Mutations in a minibinder designed against coproporphyrinogen III oxidase

The target was coproporphyrinogen III oxidase from Brevibacillus, possibly a single domain of it.

Target sequence: MPLTHEFFLIRKEIMVDRQFYLSPPHEGIVVIHDDIITYIWDSLMWIPTHNPGKRNFPADYGLNYHGVTIVQDGGAALLRDICLSWCTLFSLAPQTFQLKGAYTHSSGERIEEGGYEKIRCDRTELTKLLKDLANLADRALTDGYCILHIGI

Starting binder sequence: DELEEALELIKEKYEEIQEKEGGGGKFTKEEIKKLKKLKLRMFDARKGKELTEEDMELIQKVSRFLAAAEFDDDDD

Modelled complex:
Amino acid sequence: MPLTHEFFLIRKEIMVDRQFYLSPPHEGIVVIHDDIITYIWDSLMWIPTHNPGKRNFPADYGLNYHGVTIVQDGGAALLRDICLSWCTLFSLAPQTFQLKGAYTHSSGERIEEGGYEKIRCDRTELTKLLKDLANLADRALTDGYCILHIGI
Amino acid sequence: DELEEALELIKEKYEEIQEKEGGGGKFTKEEIKKLKKLKLRMFDARKGKELTEEDMELIQKVSRFLAAAEFDDDDD
């Protein structure tokens, strides 16, 4: 079972303590397998974001693969549009298809003995997932809301 | 193997920190740094291997704990 990235729709003002991050009081959640997140990772690096774990931390770009990220305002609009763009592209695919994942090899193996991971996709399921995240990001454009991303 | 060893060390350290907090103690920055290093070591050893459901749940708990610990460490 692959690790997952979690995206929560939350109110901006409630991010005040450790217990919040352990059990976010959210108004919506989208869960995406790491395989998909890593496949689209380069496009996610375009998104202006914030690190909520650091006081006075300046604005940054992209998600924290390990840790937490806040996506809000213009960043949420871009996240929405990126997800919809991937939706449009994947809608051109066959009903079932494979994406080429990361090159991997076992520890102790020679690198040439590894291979690329195969990500088996169902077009309907993948496009629904990306549309769900786009809709979550769209809701985060409402004043006082943002997206909390918890990585792996 | 390296992956199983890293997972065992993560579990041991995480449970140690949790027991310390349950007894009213406070985890240190050094304990948090150690747990972060162990998690990165586990990811390096994973190299595309799948985790069991139990190990997945452990890593998700640890990831949320580390995120929460970063929030609490707001003056350094």

All structures and binding outcomes were predicted from models of the target–binder complex, and none was measured.

The first variant, Q60R, was predicted to be neutral relative to the starting design, which remained the template (the best design so far). In binder helix 3, Q60 had hydrogen-bonded to target T4, whereas the longer, positively charged arginine lay against target E6 and formed a salt bridge. Nearby, binder F43 traded target L3 and H66 for Y65, and binder R46 and G48 gained polar contacts. These gains and losses may have cancelled.

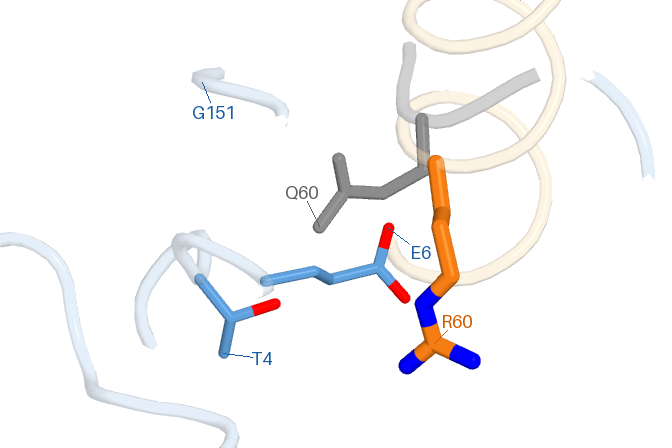
Q60R beside target T4 and E6, with the old side chain gray, the new one orange and target residues blue. These views use one predicted model apiece and draw its polar contacts as dashes; the text follows the consensus of the predictions, so the two can differ.

With M56V+Q60R+A67L, computed binding went up, and this variant became the template. All the mutations lay in helix 3. V56 kept methionine's contacts with target M1 and L3 but lost P2, while R60 now engaged both target T4 and E6. Where A67 had only grazed target V68, leucine rested against Y21 and V68. Better hydrophobic filling was a plausible contributor, although no mutation could be credited individually.

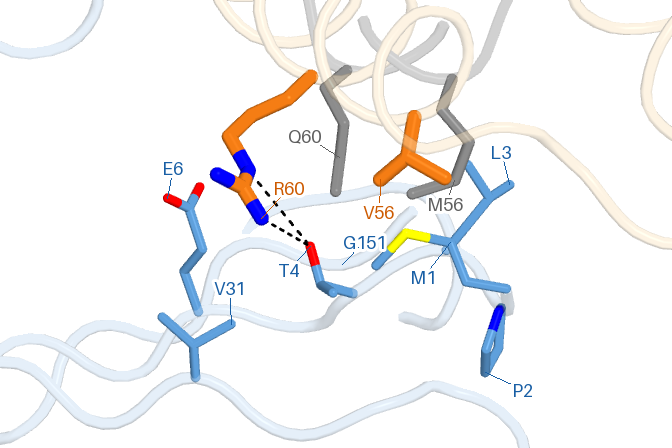
M56V+Q60R with target M1, P2, L3, T4 and E6.

R64E was predicted to be strongly deleterious and was discarded. R64, in helix 3, had formed a salt bridge with target E6 and lain along Y21 and P24. The variant could not be placed reliably on the target, probably because glutamate turned the attraction to E6 into repulsion.

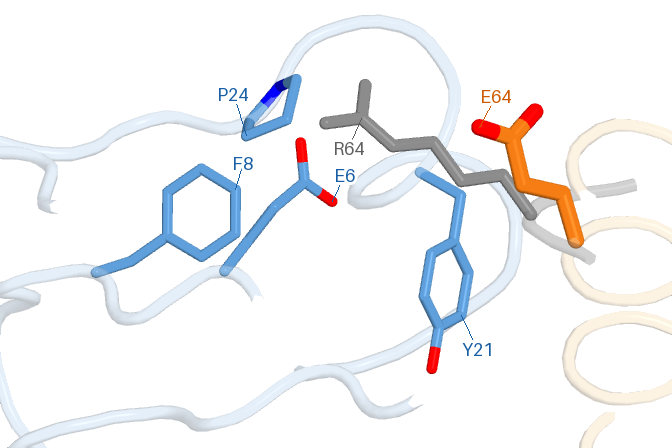
R64E with target E6, F8, Y21 and P24.

Predicted affinity fell sharply with R60Y, so arginine stayed. The modelled binding mode became uncertain. Tyrosine could not replace the salt bridge to target E6, but the uncharged glutamine had been tolerated earlier, suggesting that the bulky, rigid ring also fitted poorly beside target T4.

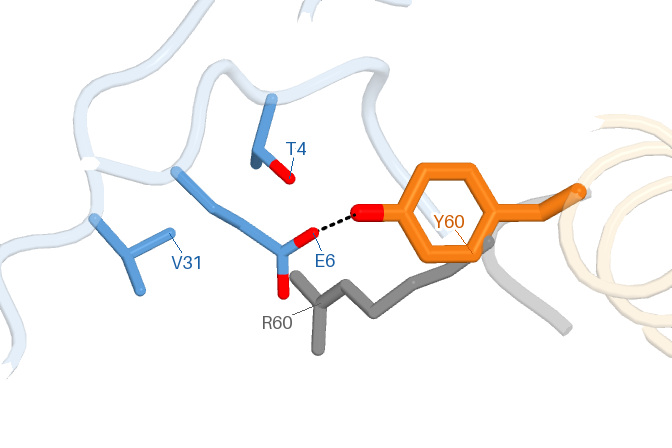
R60Y with target T4, E6 and V31.

K39R left computed binding essentially unchanged and was not retained. From helix 2, lysine and arginine each hydrogen-bonded to the backbone of I152, the target's last residue. Either long, basic donor appeared adequate, and an added bond between the binder G48 backbone and target E117 brought no evident advantage.

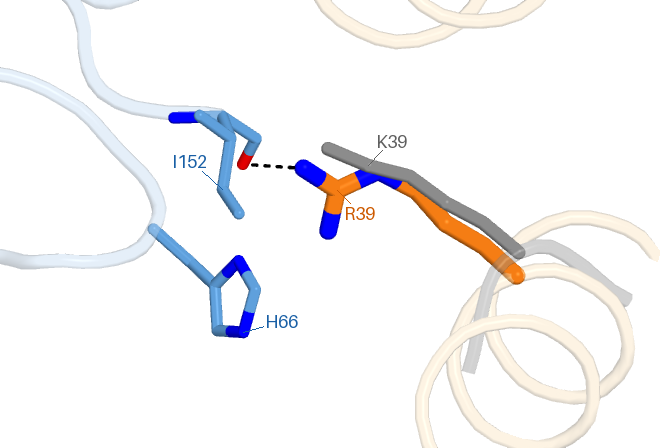
K39R with target H66 and I152.

E2L+M42R+L67V was predicted to bind far worse and was dropped. Binder E2 (helix 1) and M42 (helix 2) had made only marginal contact with target S107 and L3, respectively, while L67 had met Y21 and V68. No dependable complex emerged. A new charge near the hydrophobic L3 or a shorter side chain at 67 might have been responsible, but the effects were inseparable.

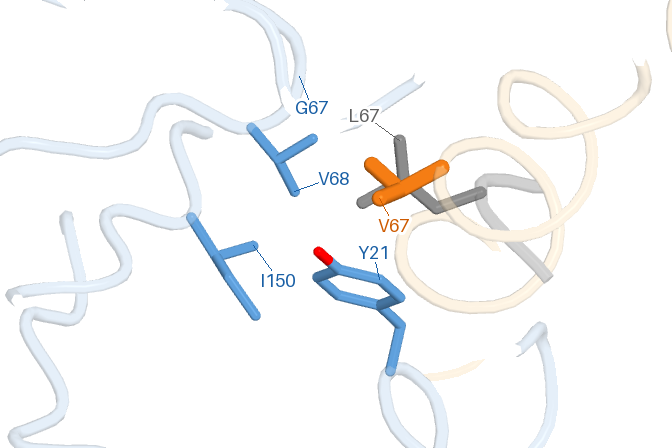
L67V with target Y21, G67, V68 and I150.

I59F was predicted to be beneficial and was carried forward in the template. Isoleucine in helix 3 had touched target L3, and phenylalanine reached both L3 and I152, presumably filling nonpolar space between the two ends of the target chain. Elsewhere, binder F27 gained contact with target R18, F71 with Y21, and the G48 backbone with E117.

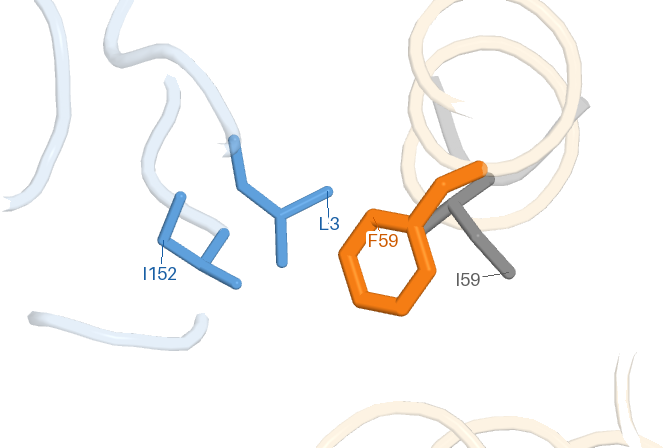
I59F with target L3 and I152.

Computed binding went down with F65L+A68V, and the template was kept. In helix 3, F65 had brushed target R18 and L22, but leucine made no lasting contact. Valine at binder position 68 met the same R18 and L22 as alanine, while binder F27 lost R18. Removing the ring or crowding the helix with a branched side chain could each have contributed.

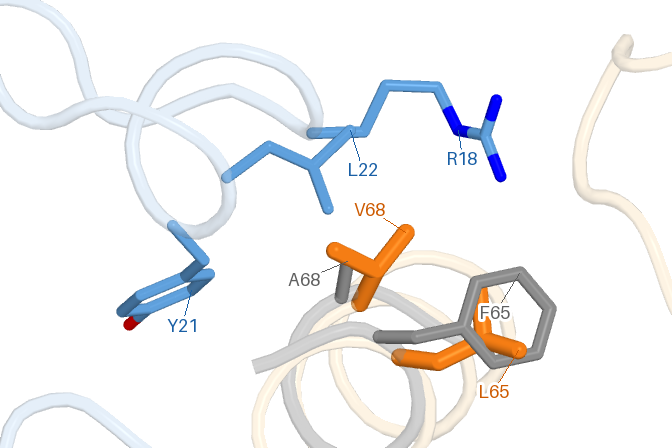
F65L+A68V with target R18, Y21 and L22.

F43Y+R60D+L67V lowered predicted affinity greatly and was rejected. In helix 2, Y43 kept phenylalanine's contacts with target L3, Y65, H66 and I152 and added a hydrogen bond to Y65. V67 still met target Y21 and V68 and added G67, though binder V56 lost L3. The likeliest liability was D60, which gave up arginine's bonds to target T4 and E6 and placed a negative charge near E6.

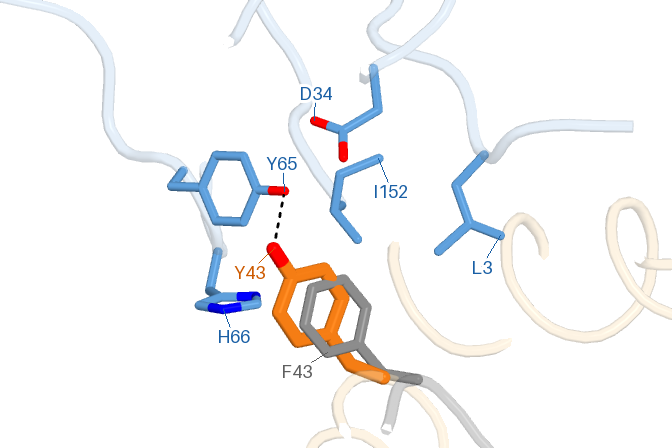
F43Y with target L3, Y65, H66 and I152.

E50P was predicted to be deleterious and was not kept. E50, in the loop between binder helices 2 and 3, had hydrogen-bonded to the backbone of target M1, which proline scarcely contacted. Proline has no polar side-chain group to make that bond and may also have constrained the loop.

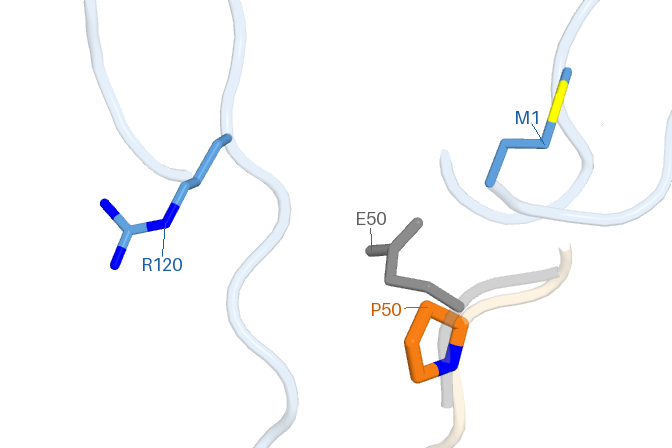
E50P with target M1 and R120.

R60L+L67Y+E70D was predicted to bind worse, leaving the template in place. L60 lost the salt bridge to target E6 and only skimmed T4. Y67 left target Y21 but kept V68, reached H66, G67 and I150, and hydrogen-bonded to the G67 and I152 backbones. Neither acid at binder position 70 made steady contact. The new tyrosine contacts apparently did not offset the losses, which included binder A68's contact with target L22.

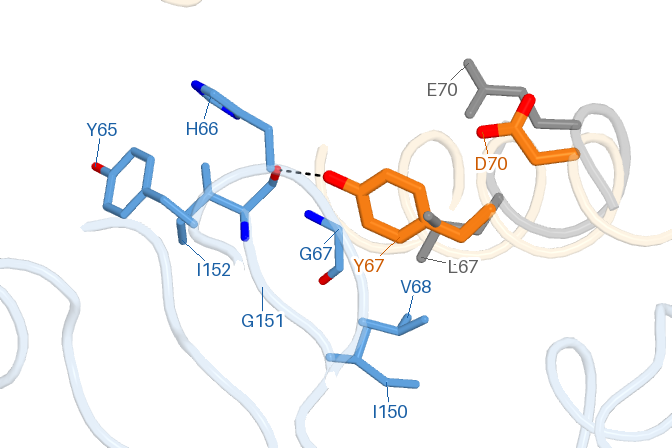
L67Y+E70D with target H66, G67, V68, I150 and I152.

For K39L+F43V+V56F, computed binding dropped steeply, and the variant was set aside. Its position on the target was unresolved. Leucine could not donate K39's hydrogen bond to target I152, valine offered much less surface than F43, and phenylalanine may have been too bulky where V56 had met target M1 and L3. Any of these could have mattered.

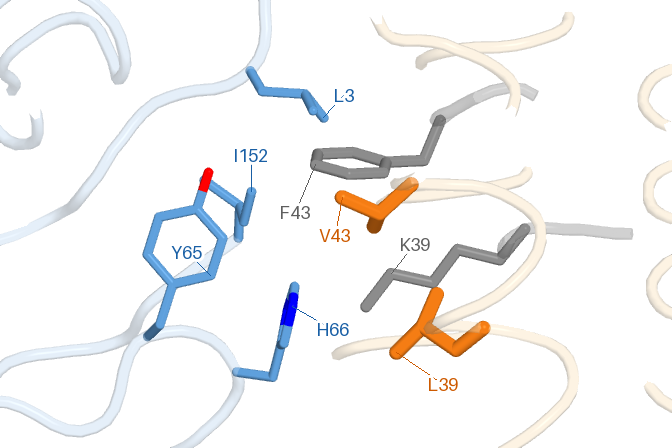
K39L+F43V with target L3, Y65, H66 and I152.

Predicted affinity fell with M42F+F43Y+D72V, which was not adopted. F42 remained as peripheral to target L3 as methionine had been. Y43 again hydrogen-bonded to target Y65 but this time lost L3. In helix 3, V72 still touched target R18 but lacked aspartate's salt bridge. Both losses were plausible causes.

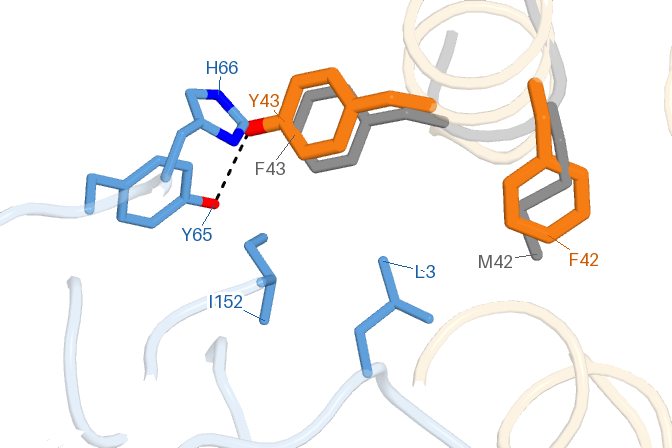
M42F+F43Y with target L3, Y65, H66 and I152.

L51V was predicted to bind worse, so leucine was retained. The backbone hydrogen bond between this binder loop and target M1 survived, but the side-chain contact with L3 disappeared. Valine was probably too short to reach it.

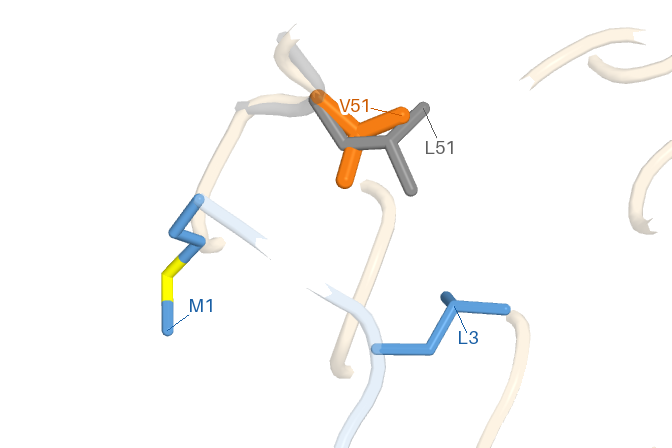
L51V with target M1 and L3.

E50I+L51D was predicted to be highly deleterious and was abandoned. The model gave no trustworthy arrangement of the two proteins. Isoleucine could not make E50's hydrogen bond to target M1, and aspartate put a charge where leucine had covered L3, in keeping with the earlier predicted losses at each loop position.

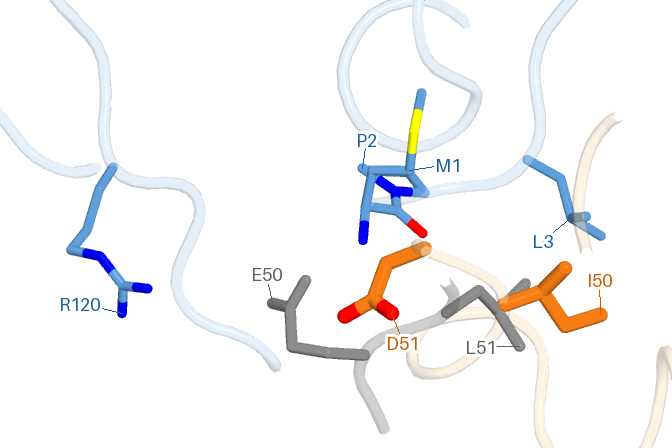
E50I+L51D laid onto the template's pose, with target M1, P2, L3 and R120.

F43L was predicted to be neutral, and the template kept phenylalanine. Leucine lost target Y65 and only lightly touched L3, H66 and I152. The thinner contacts did not explain the unchanged outcome, which suggested that a ring was not essential here.

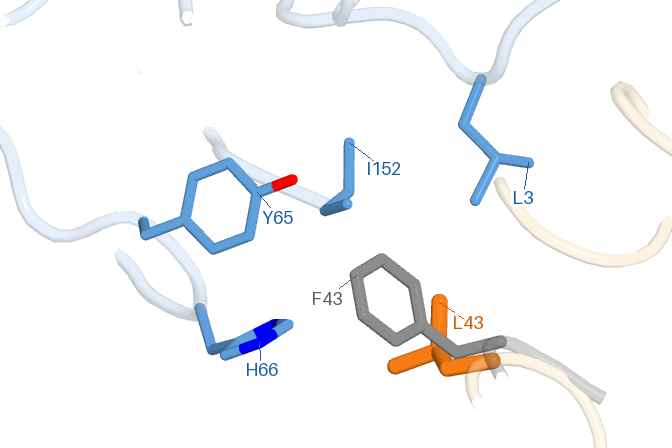
F43L with target L3, Y65, H66 and I152.

With D72E+D73M, predicted affinity rose, and the variant became the template. E72 preserved aspartate's contact and salt bridge with target R18, and neither residue at binder loop position 73 engaged the target steadily. Binder R64 gained contact with target L22, while F27 lost R18. Glutamate's longer reach or removal of the neighbouring charge may have helped, but the contacts did not settle this.

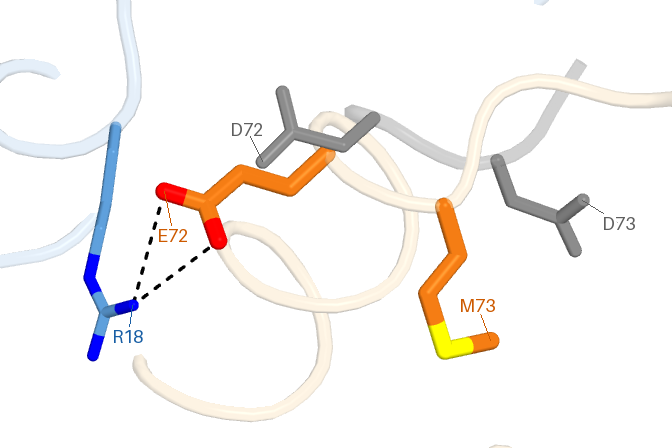
D72E+D73M with target R18.

This last template, M56V+I59F+Q60R+A67L+D72E+D73M, was the best design overall. It had a confidently modelled interface and was predicted to bind far better than the starting design.

Final binder sequence: DELEEALELIKEKYEEIQEKEGGGGKFTKEEIKKLKKLKLRMFDARKGKELTEEDVELFRKVSRFLLAAEFEMDDD

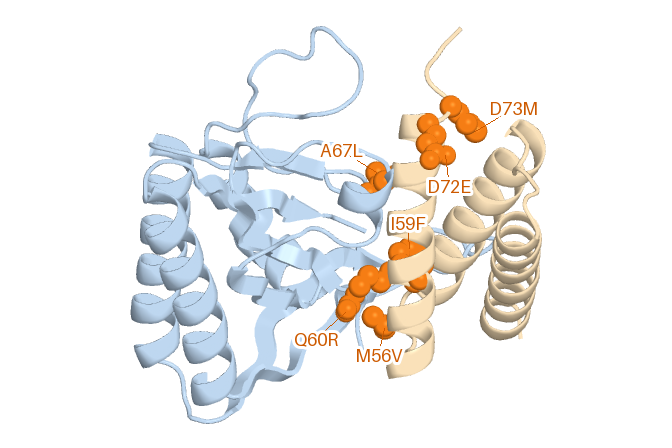
The final complex, with the target pale blue, the binder pale orange and side chains that differ from the start as orange spheres.

Overall, the predictions favored hydrophobic coverage of target M1, L3 and I152, with leucine rather than valine at binder position 51 and phenylalanine rather than isoleucine at 59. Phenylalanine or leucine served at 43. Valine at 56 and leucine at 67, the latter against target Y21 and V68, were favored as part of a combination. Binder A68 and F71, never mutated alone, covered target R18, L22 and V16, D17, Y21, respectively.

Around these nonpolar contacts, the predictions favored complementary polar groups: arginines at binder positions 60 and 64 facing target E6, with 64 especially sensitive to charge reversal, and an acid at 72 facing target R18. Glutamate at 50 secured the target's M1 backbone, and lysine or arginine at 39 its I152 backbone. They disfavored acids near target E6, tyrosine at binder position 60, and loop mutations that gave up the hold on target M1 or L3. Extra hydrogen bonds from tyrosine at binder position 43 or 67 did not rescue the variants that carried them.